Interface changes in a nanobody designed against RimO

The nanobody covers a mixed surface on the N-terminal MTTase domain of RimO, the ribosomal protein uS12 methylthiotransferase of Thiobacillus denitrificans. A glutamate-rich helix faces CDR1 and CDR2, while CDR3 reaches across a largely hydrophobic strand, the adjoining loops and a second helix.

Target sequence: PTVGFVSLGCPKATVDSERILTQLRAEGYGIVGSYDDADVVVVNTCGFIDAAVQESLEAIGEAIAENGKVIVTGCLGAKGELIREVHPKVLAVSGPHALDEVMEAVHGALP

Starting binder sequence: EVQLVESGGGVVQPGGSLRLSCAASGFTFSKSLMYWYRQAAGIERELIASILRNGRTHYVDSVKGRFTISRDNSENTMYLQMNSLRAEDTGLYYCAKLQLIGPGSPTTRDNFKYWGQGTLVTVSS

Co-folded model of the target and the binder:
Amino acid sequence: PTVGFVSLGCPKATVDSERILTQLRAEGYGIVGSYDDADVVVVNTCGFIDAAVQESLEAIGEAIAENGKVIVTGCLGAKGELIREVHPKVLAVSGPHALDEVMEAVHGALP
Amino acid sequence: EVQLVESGGGVVQPGGSLRLSCAASGFTFSKSLMYWYRQAAGIERELIASILRNGRTHYVDSVKGRFTISRDNSENTMYLQMNSLRAEDTGLYYCAKLQLIGPGSPTTRDNFKYWGQGTLVTVSS
Repeated sequence: PTVGFVSLGCPKATVDSERILTQLRAEGYGIVGSYDDADVVVVNTCGFIDAAVQESLEAIGEAIAENGKVIVTGCLGAKGELIREVHPKVLAVSGPHALDEVMEAVHGALP
Repeated sequence: EVQLVESGGGVVQPGGSLRLSCAASGFTFSKSLMYWYRQAAGIERELIASILRNGRTHYVDSVKGRFTISRDNSENTMYLQMNSLRAEDTGLYYCAKLQLIGPGSPTTRDNFKYWGQGTLVTVSS
């Protein structure tokens, strides 16, 4: 199975993205560079400032429009109610430093 | 292959105006969230504006009211109209779009987006 990965650009998101991608590869998922080739898309968000919140919400929206199977994690993921209100179709939302929750959501979204 | 080509930069006096263009190819422009960033010497790139596929816009406070982002989906082109330019607006201006991390790509901030080559804006008297 394949996973698309979108990361927003704050420094904390970079560290979490590296950890998640490493674990995805270790568990045998293919990392792909297009929405069409991905069975699910993970969006690792940033929510440190208001501009980063808006950027994260719009990145989630693009992934939903282009793929539809979207898992949200990262700093904005701590505000799961906001994310589900704006994007009710997201499959799962988890906060920062939540590698196990992300992996569980990816496994649950795929056979 | 995704390509983003900025143009329209130049030298302008304080209070002046410039209009930047970003010609896009290699993806479905009309479905993409697009960004303008700028980079002053010795500083990391900073987001200044974004525009959604439906045309809705967002600006950082330092440019709000002075800069206008727009898009023309029929021409695969994004624009940045910059008015009331100030010396602190000097820098290299980049258009960008989100990039999915590739199979062998390093997990660095430069790989989180596709970037153009940049166009230089100098605000100097």

All structures and effects reported here are computed predictions, not measurements. Residues are numbered sequentially along each chain, not by an antibody scheme. Each design changes the reference, meaning the best binder up to that point.

The first design, L100W, changes a CDR3 leucine that lies against target V6, G33, S34 and Y35. Introducing it lowers the predicted affinity. The model cannot place this binder reliably, possibly because the indole is too large for the space between the target's strand and loop.

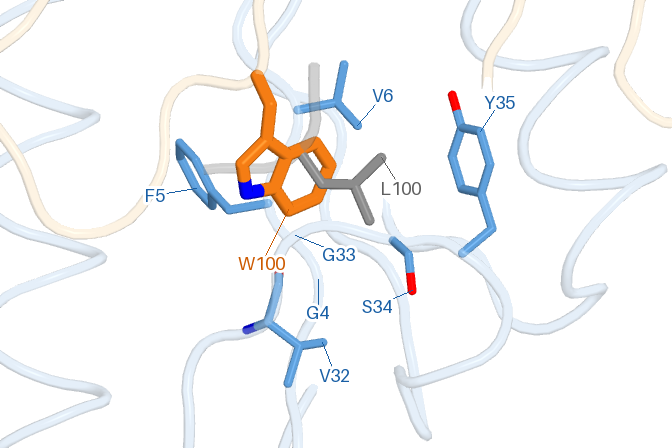
L100W, with the old side chain in gray, the new one in orange and target residues, including V6, G33, S34 and Y35, in blue. Throughout, dashed lines are the polar contacts of just the one model drawn; the text counts only contacts that most of the models share.

Y35A and F112M are made together. Binder Y35 in CDR1 rests on target E55, and F112 in CDR3 covers target S7, G9 and T14. The pair is a predicted setback for binding. No dependable pose emerges, and the loss cannot be assigned to either change alone.

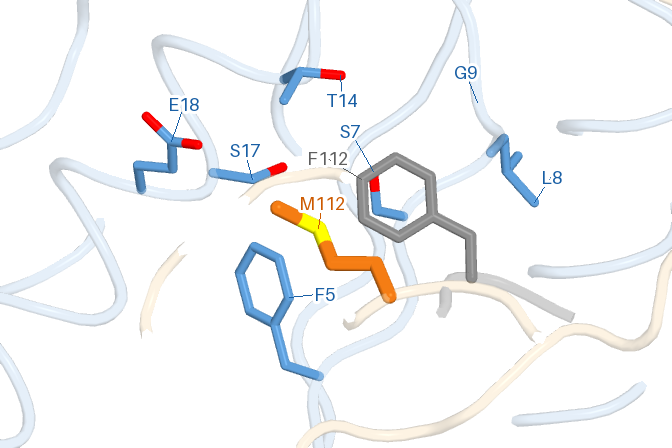
F112M near target S7, G9 and T14.

K31Y replaces a CDR1 lysine that touches target E66. When it is introduced into the reference, modelled binding is weakened. The new contacts are uncertain, but removing a positive charge beside the acidic helix is a plausible cause.

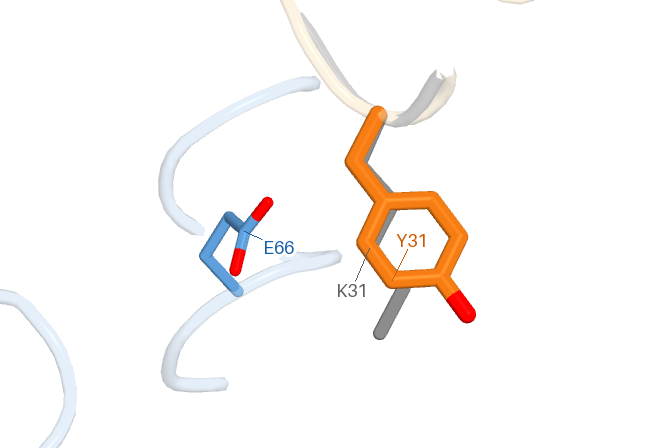
K31Y, laid onto the reference pose, beside target E66.

The next design combines L52S, at a CDR2 leucine lying on target E58, with F112L, at the phenylalanine over target S7, G9 and T14. Introduce both and the result is a large improvement in predicted binding, making this the reference. S52 still meets E58, while L112 keeps only S7. Binder Y35 takes over from binder Y37 in hydrogen bonding to target E55, and binder R56 and K97 form salt bridges with target E58 and E62, respectively. Binder T107 loses target S17 and L21. The smaller side chains may let the binder settle against the acidic helix, although their separate contributions are unknown.

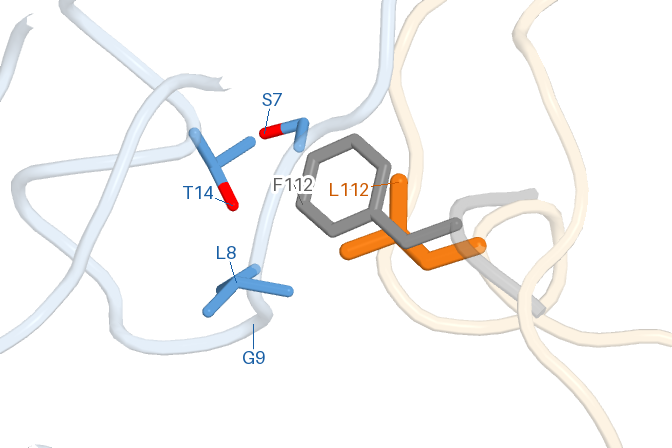
F112L near target S7, L8, G9 and T14.

K31E reverses the charge of the binder lysine that now contacts target A65 and E66. The resulting complex is predicted to be far looser than with the reference. No reliable pose is obtained. Repulsion from E66 is a reasonable inference, and together with K31Y it suggests that positive charge matters here.

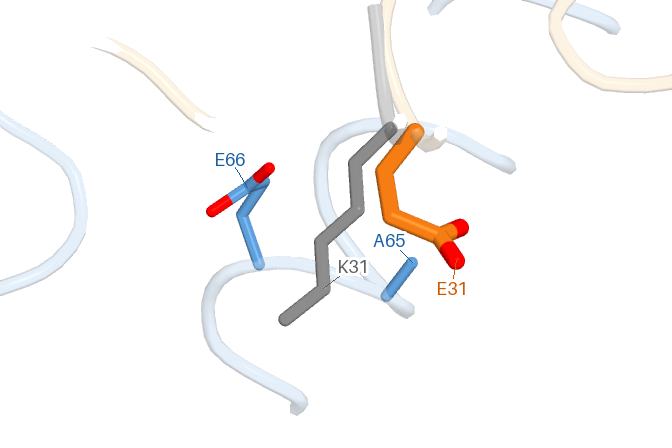
K31E beside target A65 and E66.

L98F changes a CDR3 leucine that sits against target A59. The variant's affinity is estimated to be far lower than that of the reference. Its placement is uncertain, but a rigid ring may not fit where leucine meets the helix.

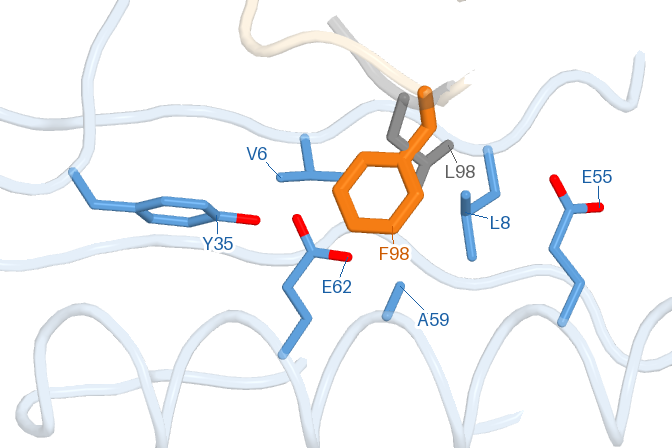
L98F among target V6, L8, A59 and E62.

L100Y alters the binder leucine now touching target G4, V6, G33, S34 and Y35. Introducing it sharply lowers the predicted affinity. As with tryptophan, the model settles on no clear arrangement, consistent with a site that has little room for aromatic rings.

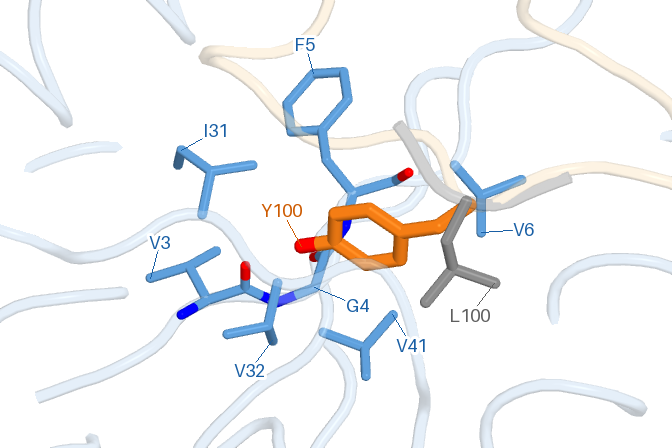
L100Y, laid onto the reference pose, near target G4, F5, V6 and I31.

L100Q puts an amide in place of the same leucine, between the target's strand and loop. In this binder, it is a major setback for computed binding. The pose is again unresolved. Glutamine is close to leucine in size, so the substitutions at this position together suggest a need for both modest bulk and a nonpolar surface.

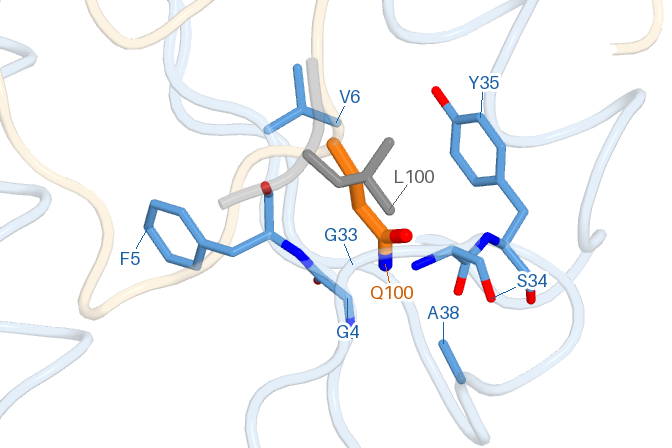
L100Q, laid onto the reference pose, near target V6, G33, S34 and Y35.

Y35H replaces the binder tyrosine that both rests on target E55 and hydrogen bonds to it. When it enters the reference, predicted binding is weakened. Histidine stays against E55 but loses the hydrogen bond, probably because it lacks the reach of the tyrosine hydroxyl.

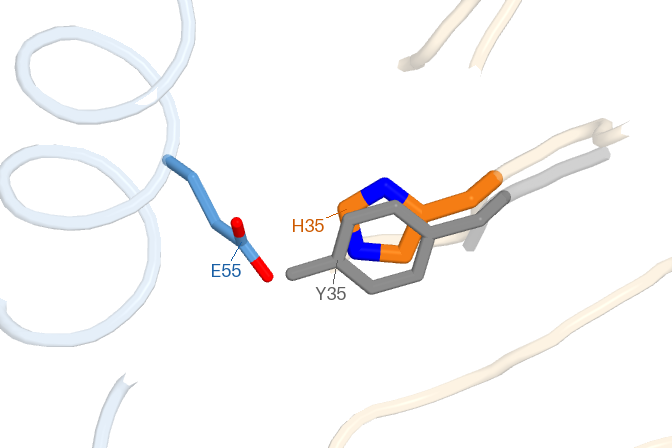
Binder change Y35H beside target E55.

T107W changes a CDR3 threonine that contacts target T14 and E18 on the second helix. Introduce it and a steep decline in modelled binding follows. Tryptophan keeps those contacts and adds target S7 and S17, while the salt bridge from binder R56 to target E58 disappears. The bulky ring may shift the binder as a whole, at a cost that the added local contact does not repay.

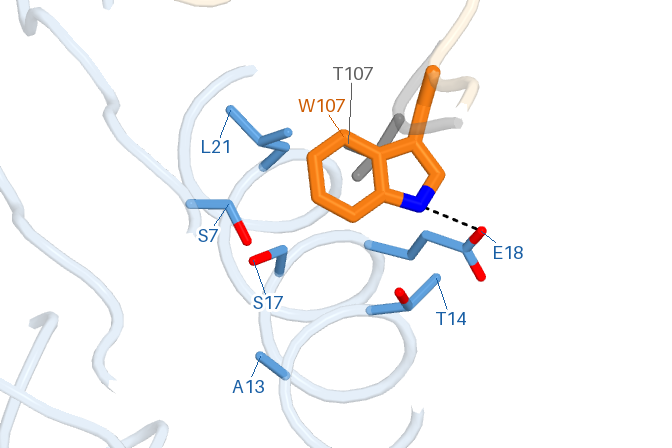
T107W near target S7, T14, S17 and E18.

T107L places leucine at that same position over target T14 and E18. The complex is predicted to be tighter than with the reference, and the change is carried forward. L107 retains both contacts and adds target S17. A medium aliphatic side chain seems to cover this helix more fully than threonine while avoiding the bulk of tryptophan.

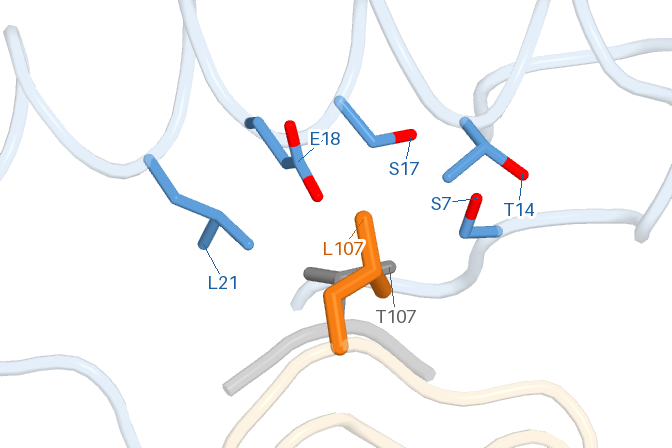
T107L near target T14, S17, E18 and L21.

R53P replaces a CDR2 arginine that hydrogen bonds to the backbone of target G61 and lies along target A65. The variant's affinity is estimated to be far below that of the reference. Proline loses both interactions and only grazes target E58. Binder L33 gains contact with target E55, but binder K31 leaves target E66 and binder L98 leaves target V6. Proline cannot donate a hydrogen bond, and its constrained backbone may also distort the loop.

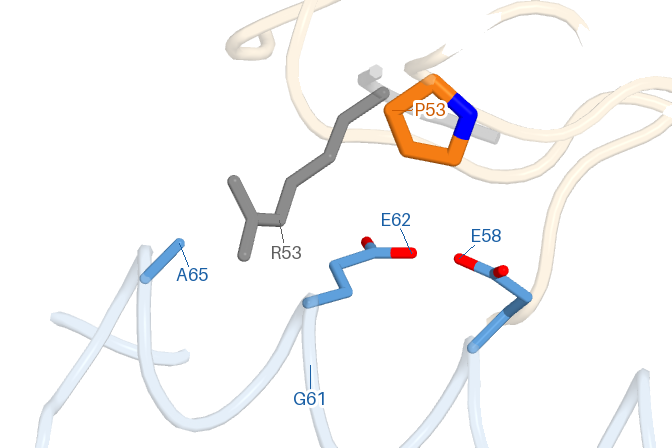
R53P near target E58, G61, E62 and A65.

R56Y changes another CDR2 arginine, which in the current reference only brushes target Q54 and E58. Introducing it keeps the predicted affinity about level, and the reference stands. Tyrosine also makes only a glancing contact with E58, and binder L98 loses target V6. Position 56 appears to contribute little in this pose.

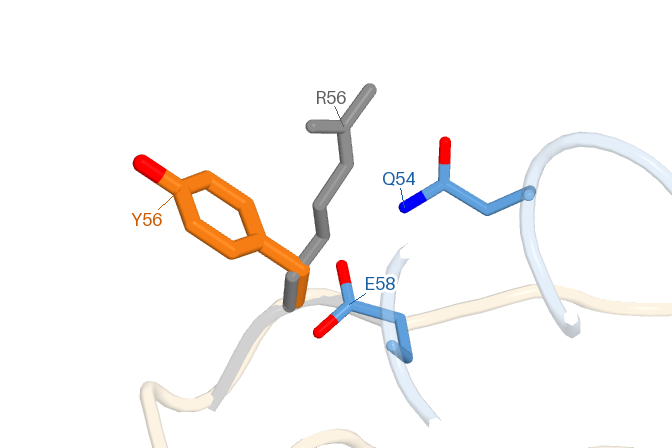
R56Y beside target Q54 and E58.

Y35R and K97Y together replace the binder's hydrogen bond donor to target E55 and its salt bridge partner for target E62. The combination is a large predicted setback for binding. No trustworthy pose results, and this design alone cannot separate the two effects.

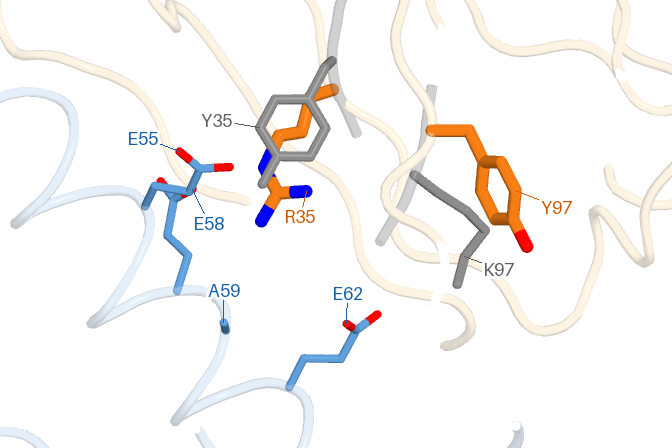
Binder changes Y35R and K97Y near target E55, E58, A59 and E62.

K97Y is then made alone, at the CDR3 lysine paired with target E62. When it is introduced into the reference, computed binding is greatly weakened. The structure is uncertain, but tyrosine cannot form the salt bridge, which likely explains the decline. This change could account for the preceding result, leaving the effect of Y35R unknown.

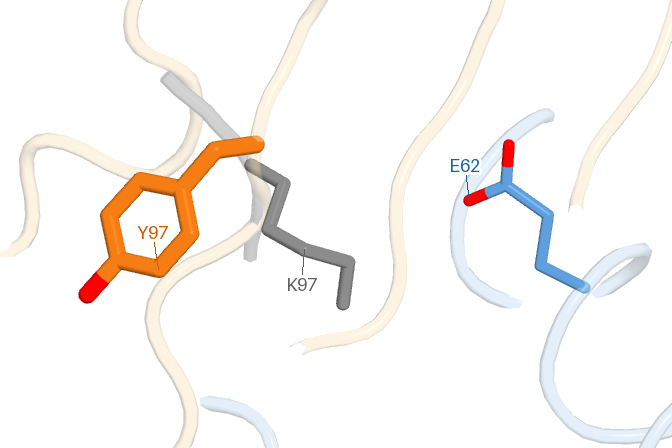
K97Y beside target E62.

Y35N substitutes asparagine for the binder tyrosine that lies against target E55 and hydrogen bonds to it. Make this change and predicted binding declines. Asparagine keeps the hydrogen bond but not the packing. Binder L47 gains contact with target A51 and binder H58 hydrogen bonds to target Q54, while binder K31 loses target A65 and binder K97 loses its salt bridge to target E62. Taken with Y35H, this suggests that tyrosine suits the site by supplying packing and a hydrogen bond together.

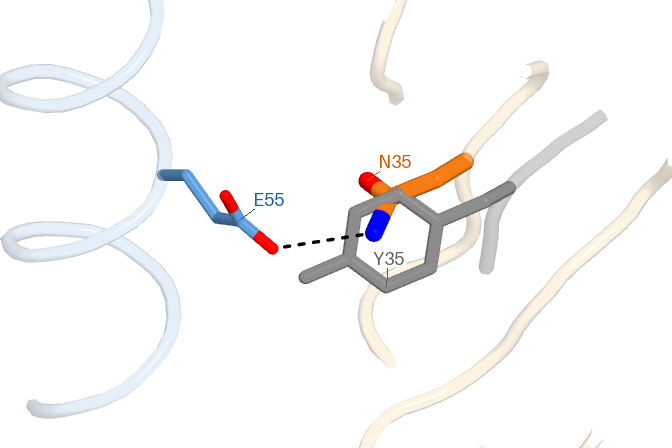
Binder change Y35N beside target E55.

G102D changes a CDR3 glycine in marginal contact with target R25, I31 and G33. The complex is expected to be tighter than with the reference, and the change is kept. Aspartate makes no consistent contact with the target, although neighbouring binder P103 now rests on target I31. An effect on loop shape is possible, but the aspartate's own contacts do not explain the gain.

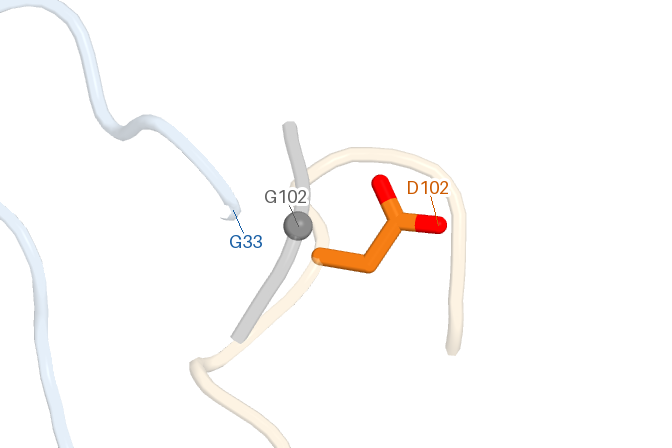
G102D near target G33.

The best design overall carries L52S, G102D, T107L and F112L. It has a confidently modelled interface and is predicted to bind far better than the starting binder.

Final binder sequence: EVQLVESGGGVVQPGGSLRLSCAASGFTFSKSLMYWYRQAAGIERELIASISRNGRTHYVDSVKGRFTISRDNSENTMYLQMNSLRAEDTGLYYCAKLQLIDPGSPLTRDNLKYWGQGTLVTVSS

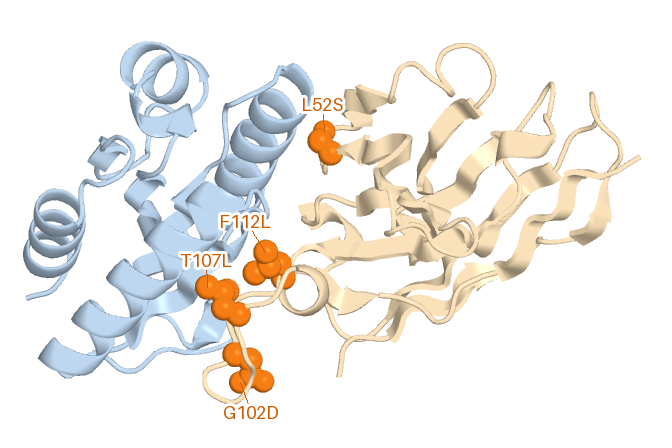
The final complex, with the target in pale blue, the binder in pale orange and the side chains that differ from the start as orange spheres.

Along the target's acidic helix, the predictions favor positive charges and well-placed hydrogen bond donors. Binder K97 pairs with target E62, K31 sits by target E66, R53 lies along target A65, and binder Y35 offers both a ring and a hydroxyl to target E55. Binder K113 and L33 also engage this helix, though neither is varied. Binder R56 bridges to target E58 in the final model, yet tyrosine does about as well in the design where it is tried.

Over the target's strand and second helix, the predictions favor medium aliphatic side chains, with leucines at binder positions 98, 100 and 107 and the backbone of binder I101 hydrogen bonded to that of target F5. They also favor the smaller binder residues S52 and L112 as a pair, and aspartate at 102. They argue against aromatic rings at 98, 100 and 107, glutamine at 100, proline at 53, shorter replacements for the tyrosine at 35, and loss of the positive charge at 31 or 97.